The target is a BlaI/MecI/CopY family transcriptional regulator from Gemmataceae.

Target sequence: MADNRPDLSDTERDVLKALWEHGPCPVRKLLEVFQDQGRLWAYTTLQTLLTRLTGKGYARSEKSGTALNYEATLSKEEFLQDRLTALADDVCDGTSSPLMLALVEGGKLSAQEIEQLRAMLDHLEEEGKKPQKGDR

Starting antibody Fv, with heavy chain (HC) and light chain (LC) each numbered sequentially: VH: EVQLQESGPGLVKPSQSLSLTCTVTGYSITSPAFWNWLRQLPGNKLEWMGYINYKGQTFYNPSLKRRISITRDTSKNQFFLQLNSVTTEDTATYYCARTLSYDTFAFGYWGQGTSVTVSS VL: DIQMTQTTSSLSASLGDRVTISCRASQDIDKYLNWYQQKPDGTVKLLIYYTSKLQSGVPSRFSGSGSGTDYSLTISNLDQDDIATYFCQQDFGLPWTFGGGTKLEIK

Modelled complex:
């Protein structure tokens, strides 16, 4: 993988979210998902969006029987890490603390999210007391 | 650097088939991009006709279904248009074009165009 | 099919002027809108893709904007070389479709 993956349009992001929730699946299934949300796209519109996601490195396809099944290449968590790293590189000179402080100061965290963050920080503190492990 | 050039007969009789060749230099047609045929009908009407992509997959404009075929010869770095059962309404300037990339579908590279008249 | 409409078919302007060419899509195309220039000899080149991204080699006096269904091309400081017909085109969904074109004349 090069430096950073390309940015997504709003509609491409919506399709990627559907892949996290419903993938791997064929185009017809995704079309039904969007139809249920009130989006009346042609089949070929969704195919075009999936082709873009695949070229940008966010989706891949595999033929199963007579149809292509699509799935995301990154989990939601991996995507968030990738996008935050790119943002930090672009506007924060590669440091992530300004992004974390902006989130905290912006008041966008629920009480449950604050508890999750606290637990994650506690876990990271415990990891720092051990020799570093290889990445998975 | 990338160049596309259309070639083929400029006059075709009604009910016959129109066959055109796009010769590509400076880029392999098996490298990631989409290879398109377009035409400009009278009144400045530009119409996308279809593509063959770098994997050899095709998609055709439904307005031309059953009449159009797009194929390629990778050894000659060429791709082809065949339009069957032509009428005078198929008189147009025909273009071949390449997308900017395999995921950016704007037509970044165009041939010069070739005029085709369908007449008795 | 997504219909693309350029209601102005012909436009006259003077050298040095700023002109704006409009394009409307029949549905939201999420900024997947491209602009092409066709010279009188029939040659075609890409000017702008994805609403506002300038193609390599195109002067910065060309710019694009828009969202949803409404898009525009702006040409600043008109030059004699800008005599052409300008087409919008959507690549949001197949089949890809073009507007009817706007012919620019300089007088």
């Amino acid at each position: 993988m090069a430096d950073n993956r390309p940015d997504l349009s709003d509609t491409e992001r919506d399709v990627l979210k559907a892949l996290w929730e419903h993938g791997p699946c064929p185009v017809r299934k995704l079309l039904e998902v969007f139809q249920d949300q009130g989006r009346l796209w042609a089949y070929t519109t969704l195919q075009t969006l999936l082709t873009r996601l695949t070229g940008k490195g966010y989706a891949r396809s595999e033929k199963s029987g007579t149809a292509l099944n699509y799935e995301a290449t990154l989990s939601k968590e991996e995507f968030l890490q990738d996008r935050l790293t790119a943002l930090a590189d672009d506007v924060c000179d590669g440091t992530s603390s300004p992004l974390m402080l902006a989130l905290v100061e912006g008041g966008k965290l629920s009480a449950q999210e604050i508890e999750q963050l606290r637990a994650m920080l506690d876990h990271l503190e415990e990891e720092g007391k051990k020799p570093q492990k290889g990445d998975r | 650097e990338v160049q596309l050039q259309e070639s083929g007969p400029g006059l075709v009789k009604p009910s016959q088939s129109l066959s055109l060749t796009c010769t590509v230099t400076g880029y392999s047609i098996t490298s990631p991009a989409f290879w398109n045929w377009l035409r400009q009908l009278p009144g400045n009407k530009l119409e996308w006709m279809g593509y063959i992509n770098y994997k050899g997959q095709t998609f055709y404009n439904p307005s031309l279904k059953r009449r159009i075929s797009i194929t390629r010869d990778t050894s000659k770095n060429q791709f082809f248009l065949q339009l069957n059962s032509v009428t005078t309404e198929d008189t147009a300037t025909y273009y071949c074009a390449r997308t900017l990339s395999y995921d950016t579908f704007a037509f970044g590279y165009w041939g010069q165009g070739t005029s085709v008249t369908v007449s008795s | 099919d997504i219909q693309m409409t350029q209601t102005t078919s012909s436009l006259s302007a003077s050298l040095g002027d700023r002109v704006t060419i409009s394009c409307r899509a029949s549905q939201d195309i999420d900024k997947y809108l491209n602009w092409y220039q066709q010279k009188p000899d029939g040659t075609v080149k890409l000017l702008i893709y994805y609403t506002s991204k300038l193609q390599s080699g195109v002067p910065s006096r060309f710019s694009g904007s828009g969202s949803g269904t409404d898009y525009s091309l702006t040409i600043s400081n008109l030059d004699q070389d800008d005599i052409a017909t300008y087409f919008c085109q959507q690549d949001f969904g197949l089949p890809w479709t073009f507007g009817g074109g706007t012919k620019l004349e300089i007088k």

However plausible they look, the structures and binding effects below are computed predictions, not measurements.

The first candidate combines HC F59->D in CDR-H2 with HC F105->L in CDR-H3, and predicted affinity decreases. In the starting design, HC F59 rests against target T44, while HC F105 lies across target T48, T51 and R52 on a helix. The candidate cannot be placed reliably, so its new contacts are unknown. Exchanging the rings for a short acid and a smaller hydrophobe probably costs packing, though the two effects cannot be separated here. The starting design remains the incumbent.

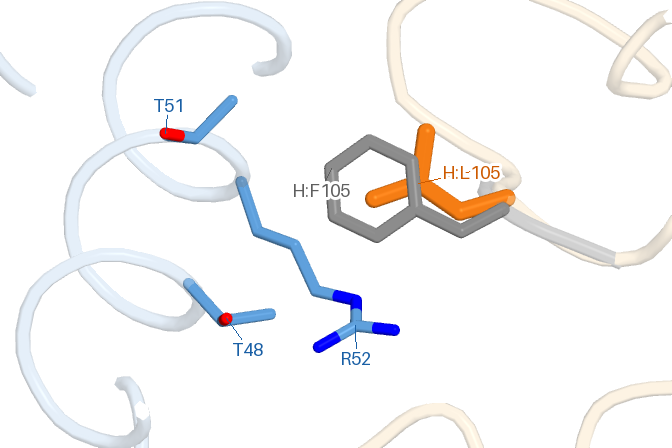
HC F105->L laid onto the earlier pose by target T48, T51 and R52, with the old side chain gray, the new one orange and target residues blue. Dashes in these pictures mark polar contacts in a single prediction; the discussion ignores those that don't recur across predictions.

With LC Y32->I in CDR-L1 and LC F92->H in CDR-L3, the Fv is predicted to bind more weakly. The incumbent's LC Y32 packs against target S9 and R52 and hydrogen bonds to E12, and its LC F92 nestles among target T11, W41, T45 and L49. No dependable pose emerges for the pair. Isoleucine has no hydroxyl to offer the glutamate, and histidine is more polar than phenylalanine, so either could be responsible.

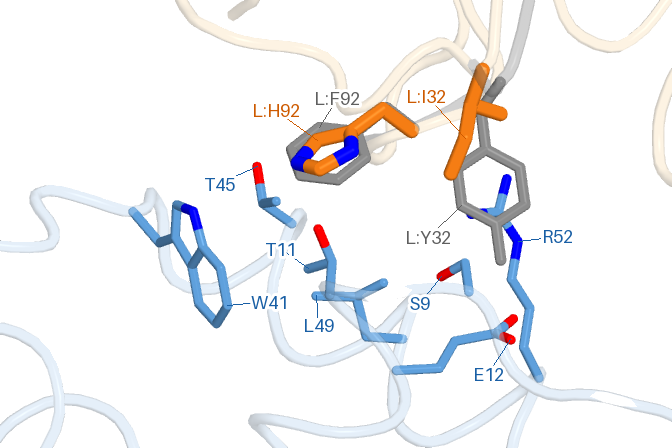
LC Y32->I and LC F92->H with target S9, T11, E12, W41, T45, L49 and R52.

Pairing HC F34->W in CDR-H1 with LC F92->K is predicted to destabilize the complex. HC F34 only grazes target T51 beforehand, and the binding geometry afterwards is uncertain. Lysine would bring a charge up against target W41 and L49, a likely penalty, but the bulkier tryptophan may also contribute.

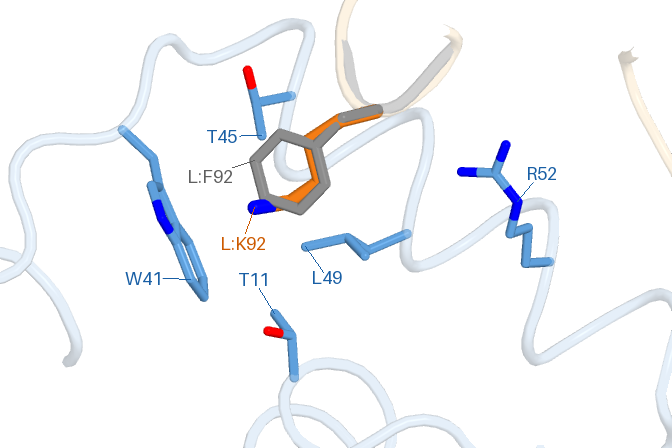
LC F92->K superimposed on the earlier pose, among target T11, W41, T45, L49 and R52.

Next comes LC F92->P alone, and the modelled interface deteriorates. Although the candidate has no trustworthy pose, the loss can be assigned to this position. Proline cannot reach as far as the phenyl ring toward target W41 and L49, and its constrained backbone may also reshape CDR-L3.

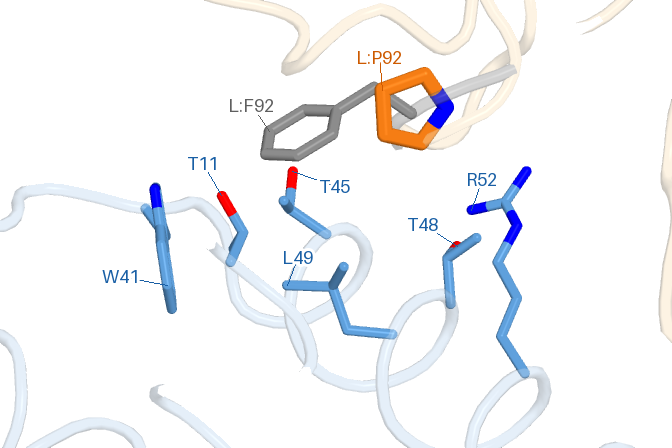
LC F92->P laid onto the earlier pose, with target T11, W41, T45, T48, L49 and R52.

One position along CDR-L3, LC G93->Q increases predicted affinity. The glycine merely brushes target T44, T45 and T48, whereas glutamine makes a hydrogen bond to T45. An amide suits this threonine-rich stretch of helix because it can both donate and accept hydrogen bonds. The backbone hydrogen bond from LC L94 to target T44 disappears, but the gain apparently outweighs it. This candidate becomes the incumbent.

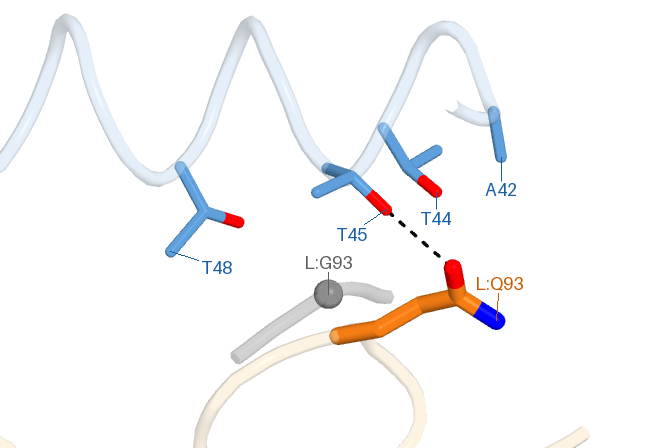
LC G93->Q beside target A42, T44, T45 and T48.

On that background, HC D103->N in CDR-H3 plus LC Y50->N in CDR-L2 leaves predicted affinity about the same. HC D103 lies against target P6 and K56 in the incumbent, and its replacement sits on target G55. LC Y50 has only glancing contact with target S9 and D10, and asparagine there finds no consistent partner. Meanwhile, LC Y32 gains packing against target E12, and LC L94 against target T44. These shifts may cancel out or simply matter little. Neither substitution is kept.

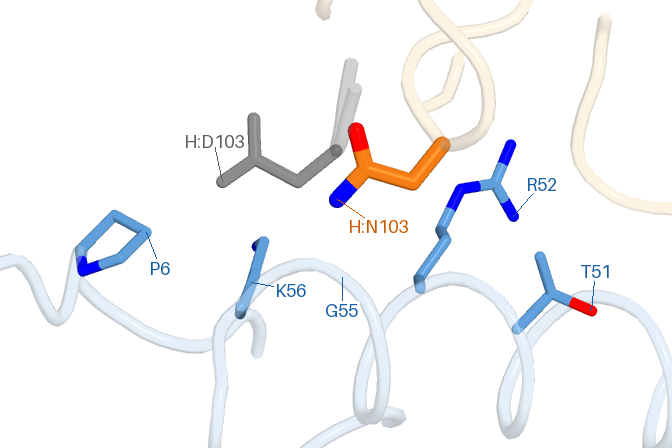
HC D103->N near target P6, T51, R52, G55 and K56.

LC F92->E is predicted to bind far more weakly. In the incumbent, the ring's steady packing partner is target T45, and with glutamate the complex has no well-defined arrangement. A reasonable inference is that a carboxylate pays heavily for shedding water here while replacing little of the ring's nonpolar surface.

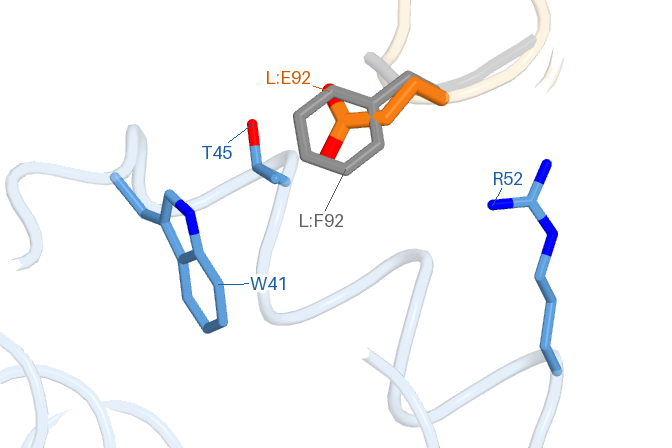
LC F92->E overlaid on the earlier pose, with target W41, T45 and R52.

With LC F92->S, the modelled interface deteriorates sharply. No reliable contacts can be read for the serine, but it is probably too short to cover target T45 as the ring does. Since serine is neutral, unwanted charge cannot be the whole explanation for this position's sensitivity.

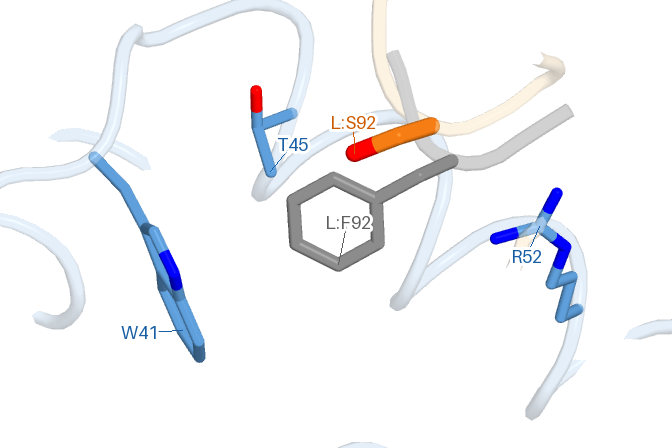
LC F92->S next to target W41, T45 and R52.

Another candidate makes two CDR-L3 substitutions, LC F92->W and LC L94->D, and predicted affinity decreases steeply. Beforehand, LC F92 leans on target T45 and LC L94 just skims target T44 and T48. Afterwards, the placement is unresolved. Tryptophan may be too large despite being aromatic, or aspartate may be poorly tolerated so near the helix. This pair cannot tell us how tryptophan would do alone.

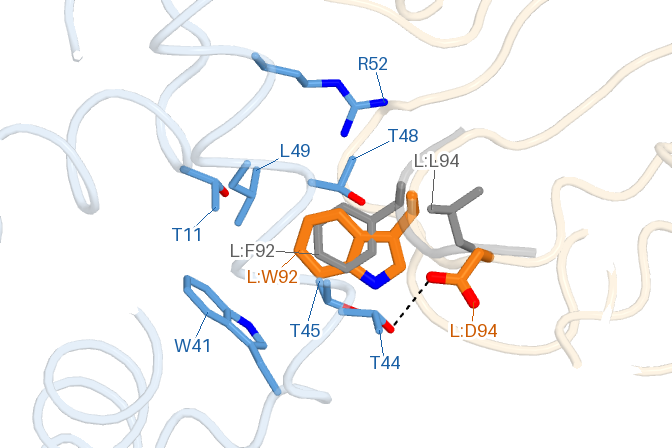
LC F92->W and LC L94->D amid target T11, W41, T44, T45, T48, L49 and R52.

LC F92->D by itself is predicted to destabilize the complex severely. There is no credible pose to inspect, but aspartate combines the likely drawbacks of serine and glutamate: it is both short and charged, where the incumbent presents a broad nonpolar face to target T45.

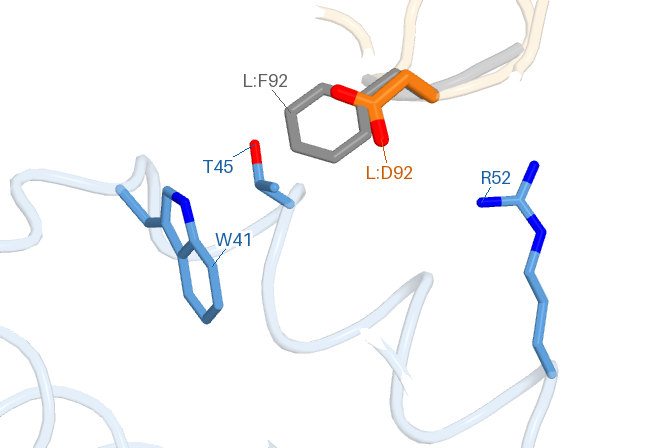
LC F92->D placed on the earlier pose, alongside target W41, T45 and R52.

In CDR-H3, HC F105->L now appears alone, and the Fv is predicted to bind more weakly. The incumbent's phenylalanine packs against target T51 and R52, while leucine makes only fleeting contact with target T48 and R52. New packing between LC L94 and target T44 does not make up the difference. Hydrophobicity alone seems insufficient, perhaps because a flat ring covers the helix and the arginine's long side chain better than a branched group can.

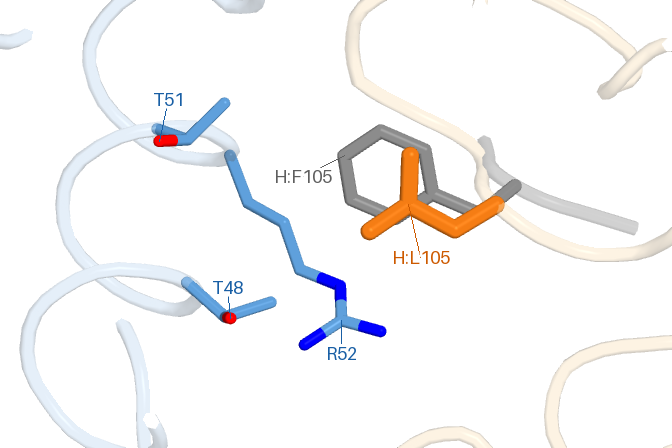
HC F105->L facing target T48, T51 and R52.

Predicted affinity decreases with LC D91->S in CDR-L3. The aspartate holds target R52 through both a backbone hydrogen bond and a salt bridge. Serine preserves the backbone bond but has no charge to pair with the arginine. That makes this a fairly clean comparison, and it suggests that the salt bridge contributes in its own right.

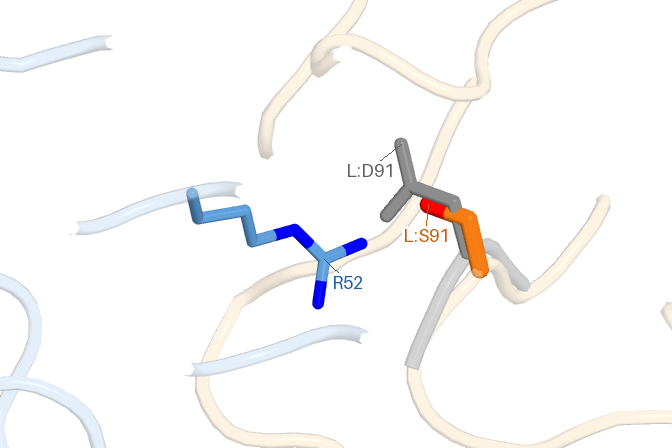
LC D91->S opposite target R52.

The neighboring CDR-H3 substitutions HC S101->P and HC Y102->F together improve the modelled interface. Neither serine nor proline at HC 101 touches the target consistently. At HC 102, packing moves from target G55 with tyrosine to target P6 with phenylalanine, and elsewhere LC F92 picks up target W41. Aromatic rings often pack well against proline, and the binder's own new proline might steady the loop, but neither substitution can be credited separately. Both join LC Q93 in the incumbent.

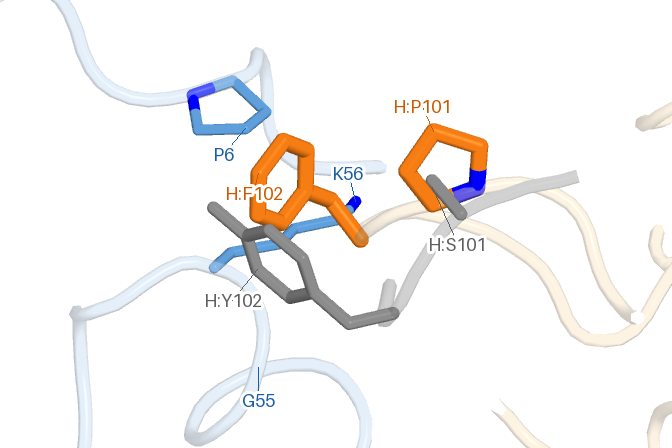
HC S101->P and HC Y102->F with target P6, G55 and K56.

The candidate carrying LC W96->M in CDR-L3 is predicted to bind more tightly. Its local contacts do not explain why, since tryptophan packs against target T48 and methionine has no lasting target contact. The gains appear elsewhere: HC T104 settles against target T51, LC Y32 packs against target E12, and LC F92 forms a backbone hydrogen bond to target T48. Possibly the slimmer, more flexible side chain lets the surrounding loops seat better. LC M96 is carried forward in the new incumbent.

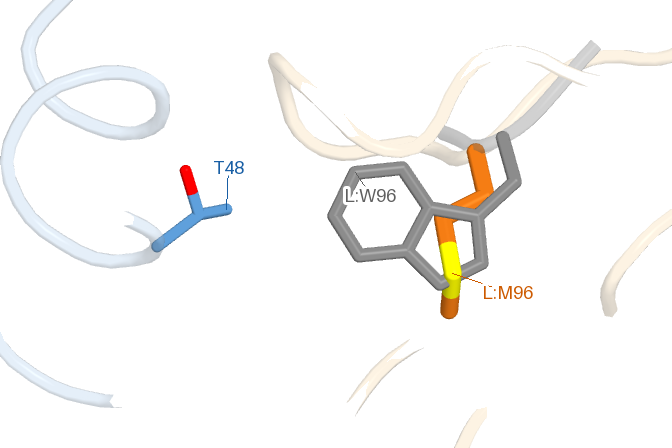
LC W96->M shown with target T48.

When LC F92->E is repeated on this background, predicted affinity decreases drastically. The phenylalanine now lies against target W41, T45 and L49, in addition to its backbone bond to T48. The glutamate version again lacks a convincing pose. The intervening gains evidently do not compensate for putting an acid at this largely nonpolar patch.

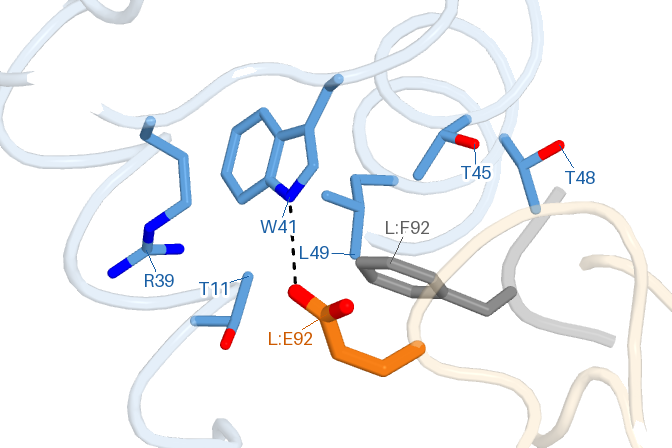
LC F92->E surrounded by target T11, R39, W41, T45, T48 and L49.

Combining LC Y32->Q with LC F92->T is predicted to destabilize the complex greatly. In the incumbent, LC Y32 hydrogen bonds to target S9 and E12 and packs against E12, L49 and R52, so it shares target L49 with LC F92. The candidate's contacts cannot be established. Glutamine and threonine can both hydrogen bond, but they probably cannot reproduce the surface of the two rings. How the loss divides between them is unknown.

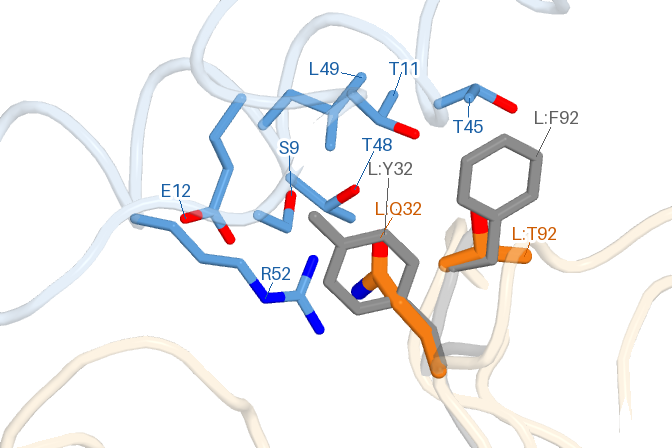
LC Y32->Q and LC F92->T laid onto the earlier pose, with target S9, T11, E12, T45, T48, L49 and R52.

With LC Q93->H, the modelled interface deteriorates. Glutamine packs against target A42 and hydrogen bonds to T45, whereas histidine retains only the hydrogen bond. HC F102 also loses the contact it has with target K56 in the incumbent. The bond to target T45 therefore seems to be only part of glutamine's value, and its flexible chain may fit beside target A42 better than a rigid ring. The incumbent stands.

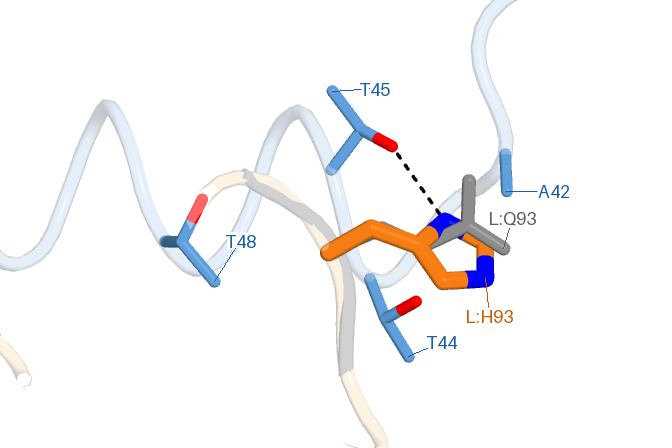
LC Q93->H by target A42, T44, T45 and T48.

The best design overall carries HC S101->P, HC Y102->F, LC G93->Q and LC W96->M. It is predicted to bind far more tightly than the starting Fv, and its interface is modelled with confidence.

Final sequence: VH: EVQLQESGPGLVKPSQSLSLTCTVTGYSITSPAFWNWLRQLPGNKLEWMGYINYKGQTFYNPSLKRRISITRDTSKNQFFLQLNSVTTEDTATYYCARTLPFDTFAFGYWGQGTSVTVSS VL: DIQMTQTTSSLSASLGDRVTISCRASQDIDKYLNWYQQKPDGTVKLLIYYTSKLQSGVPSRFSGSGSGTDYSLTISNLDQDDIATYFCQQDFQLPMTFGGGTKLEIK

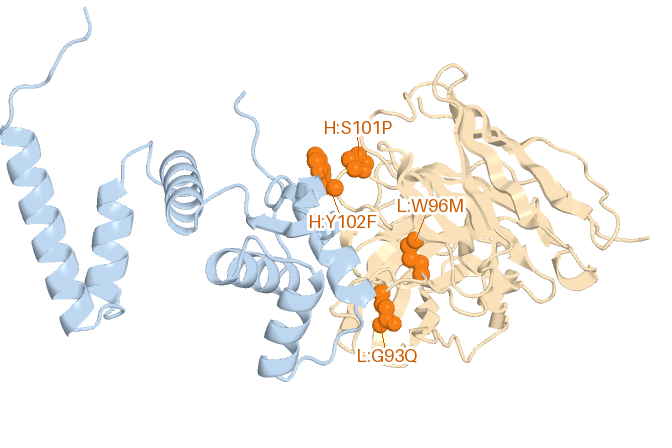
The whole final complex, with the target pale blue, the binder pale orange and the side chains that differ from the start as orange spheres.

For this target, the predictions favor aromatic packing along the helix that runs through T44 to R52, supported by well-placed polar groups. The clearest preference is for phenylalanine at LC 92, against target W41, T45 and L49. Phenylalanine also does better than leucine at HC 105, over target T48 and T51. Aspartate at LC 91 supplies the charge that pairs with target R52, and glutamine at LC 93 spans target A42 and T45. Tyrosine at LC 32 looks worth keeping for its bonds to target S9 and E12, although it is never substituted alone.

Around that core, the predictions favor HC P101 and HC F102 as a pair, with the ring against target P6 and K56, and methionine over tryptophan at LC 96, even at the cost of a direct contact. They argue against acids, serine or proline at LC 92, against histidine at LC 93, and against giving up the charge at LC 91. Every paired substitution that replaces LC F92 also lowers predicted affinity, so that ring is the first thing to preserve.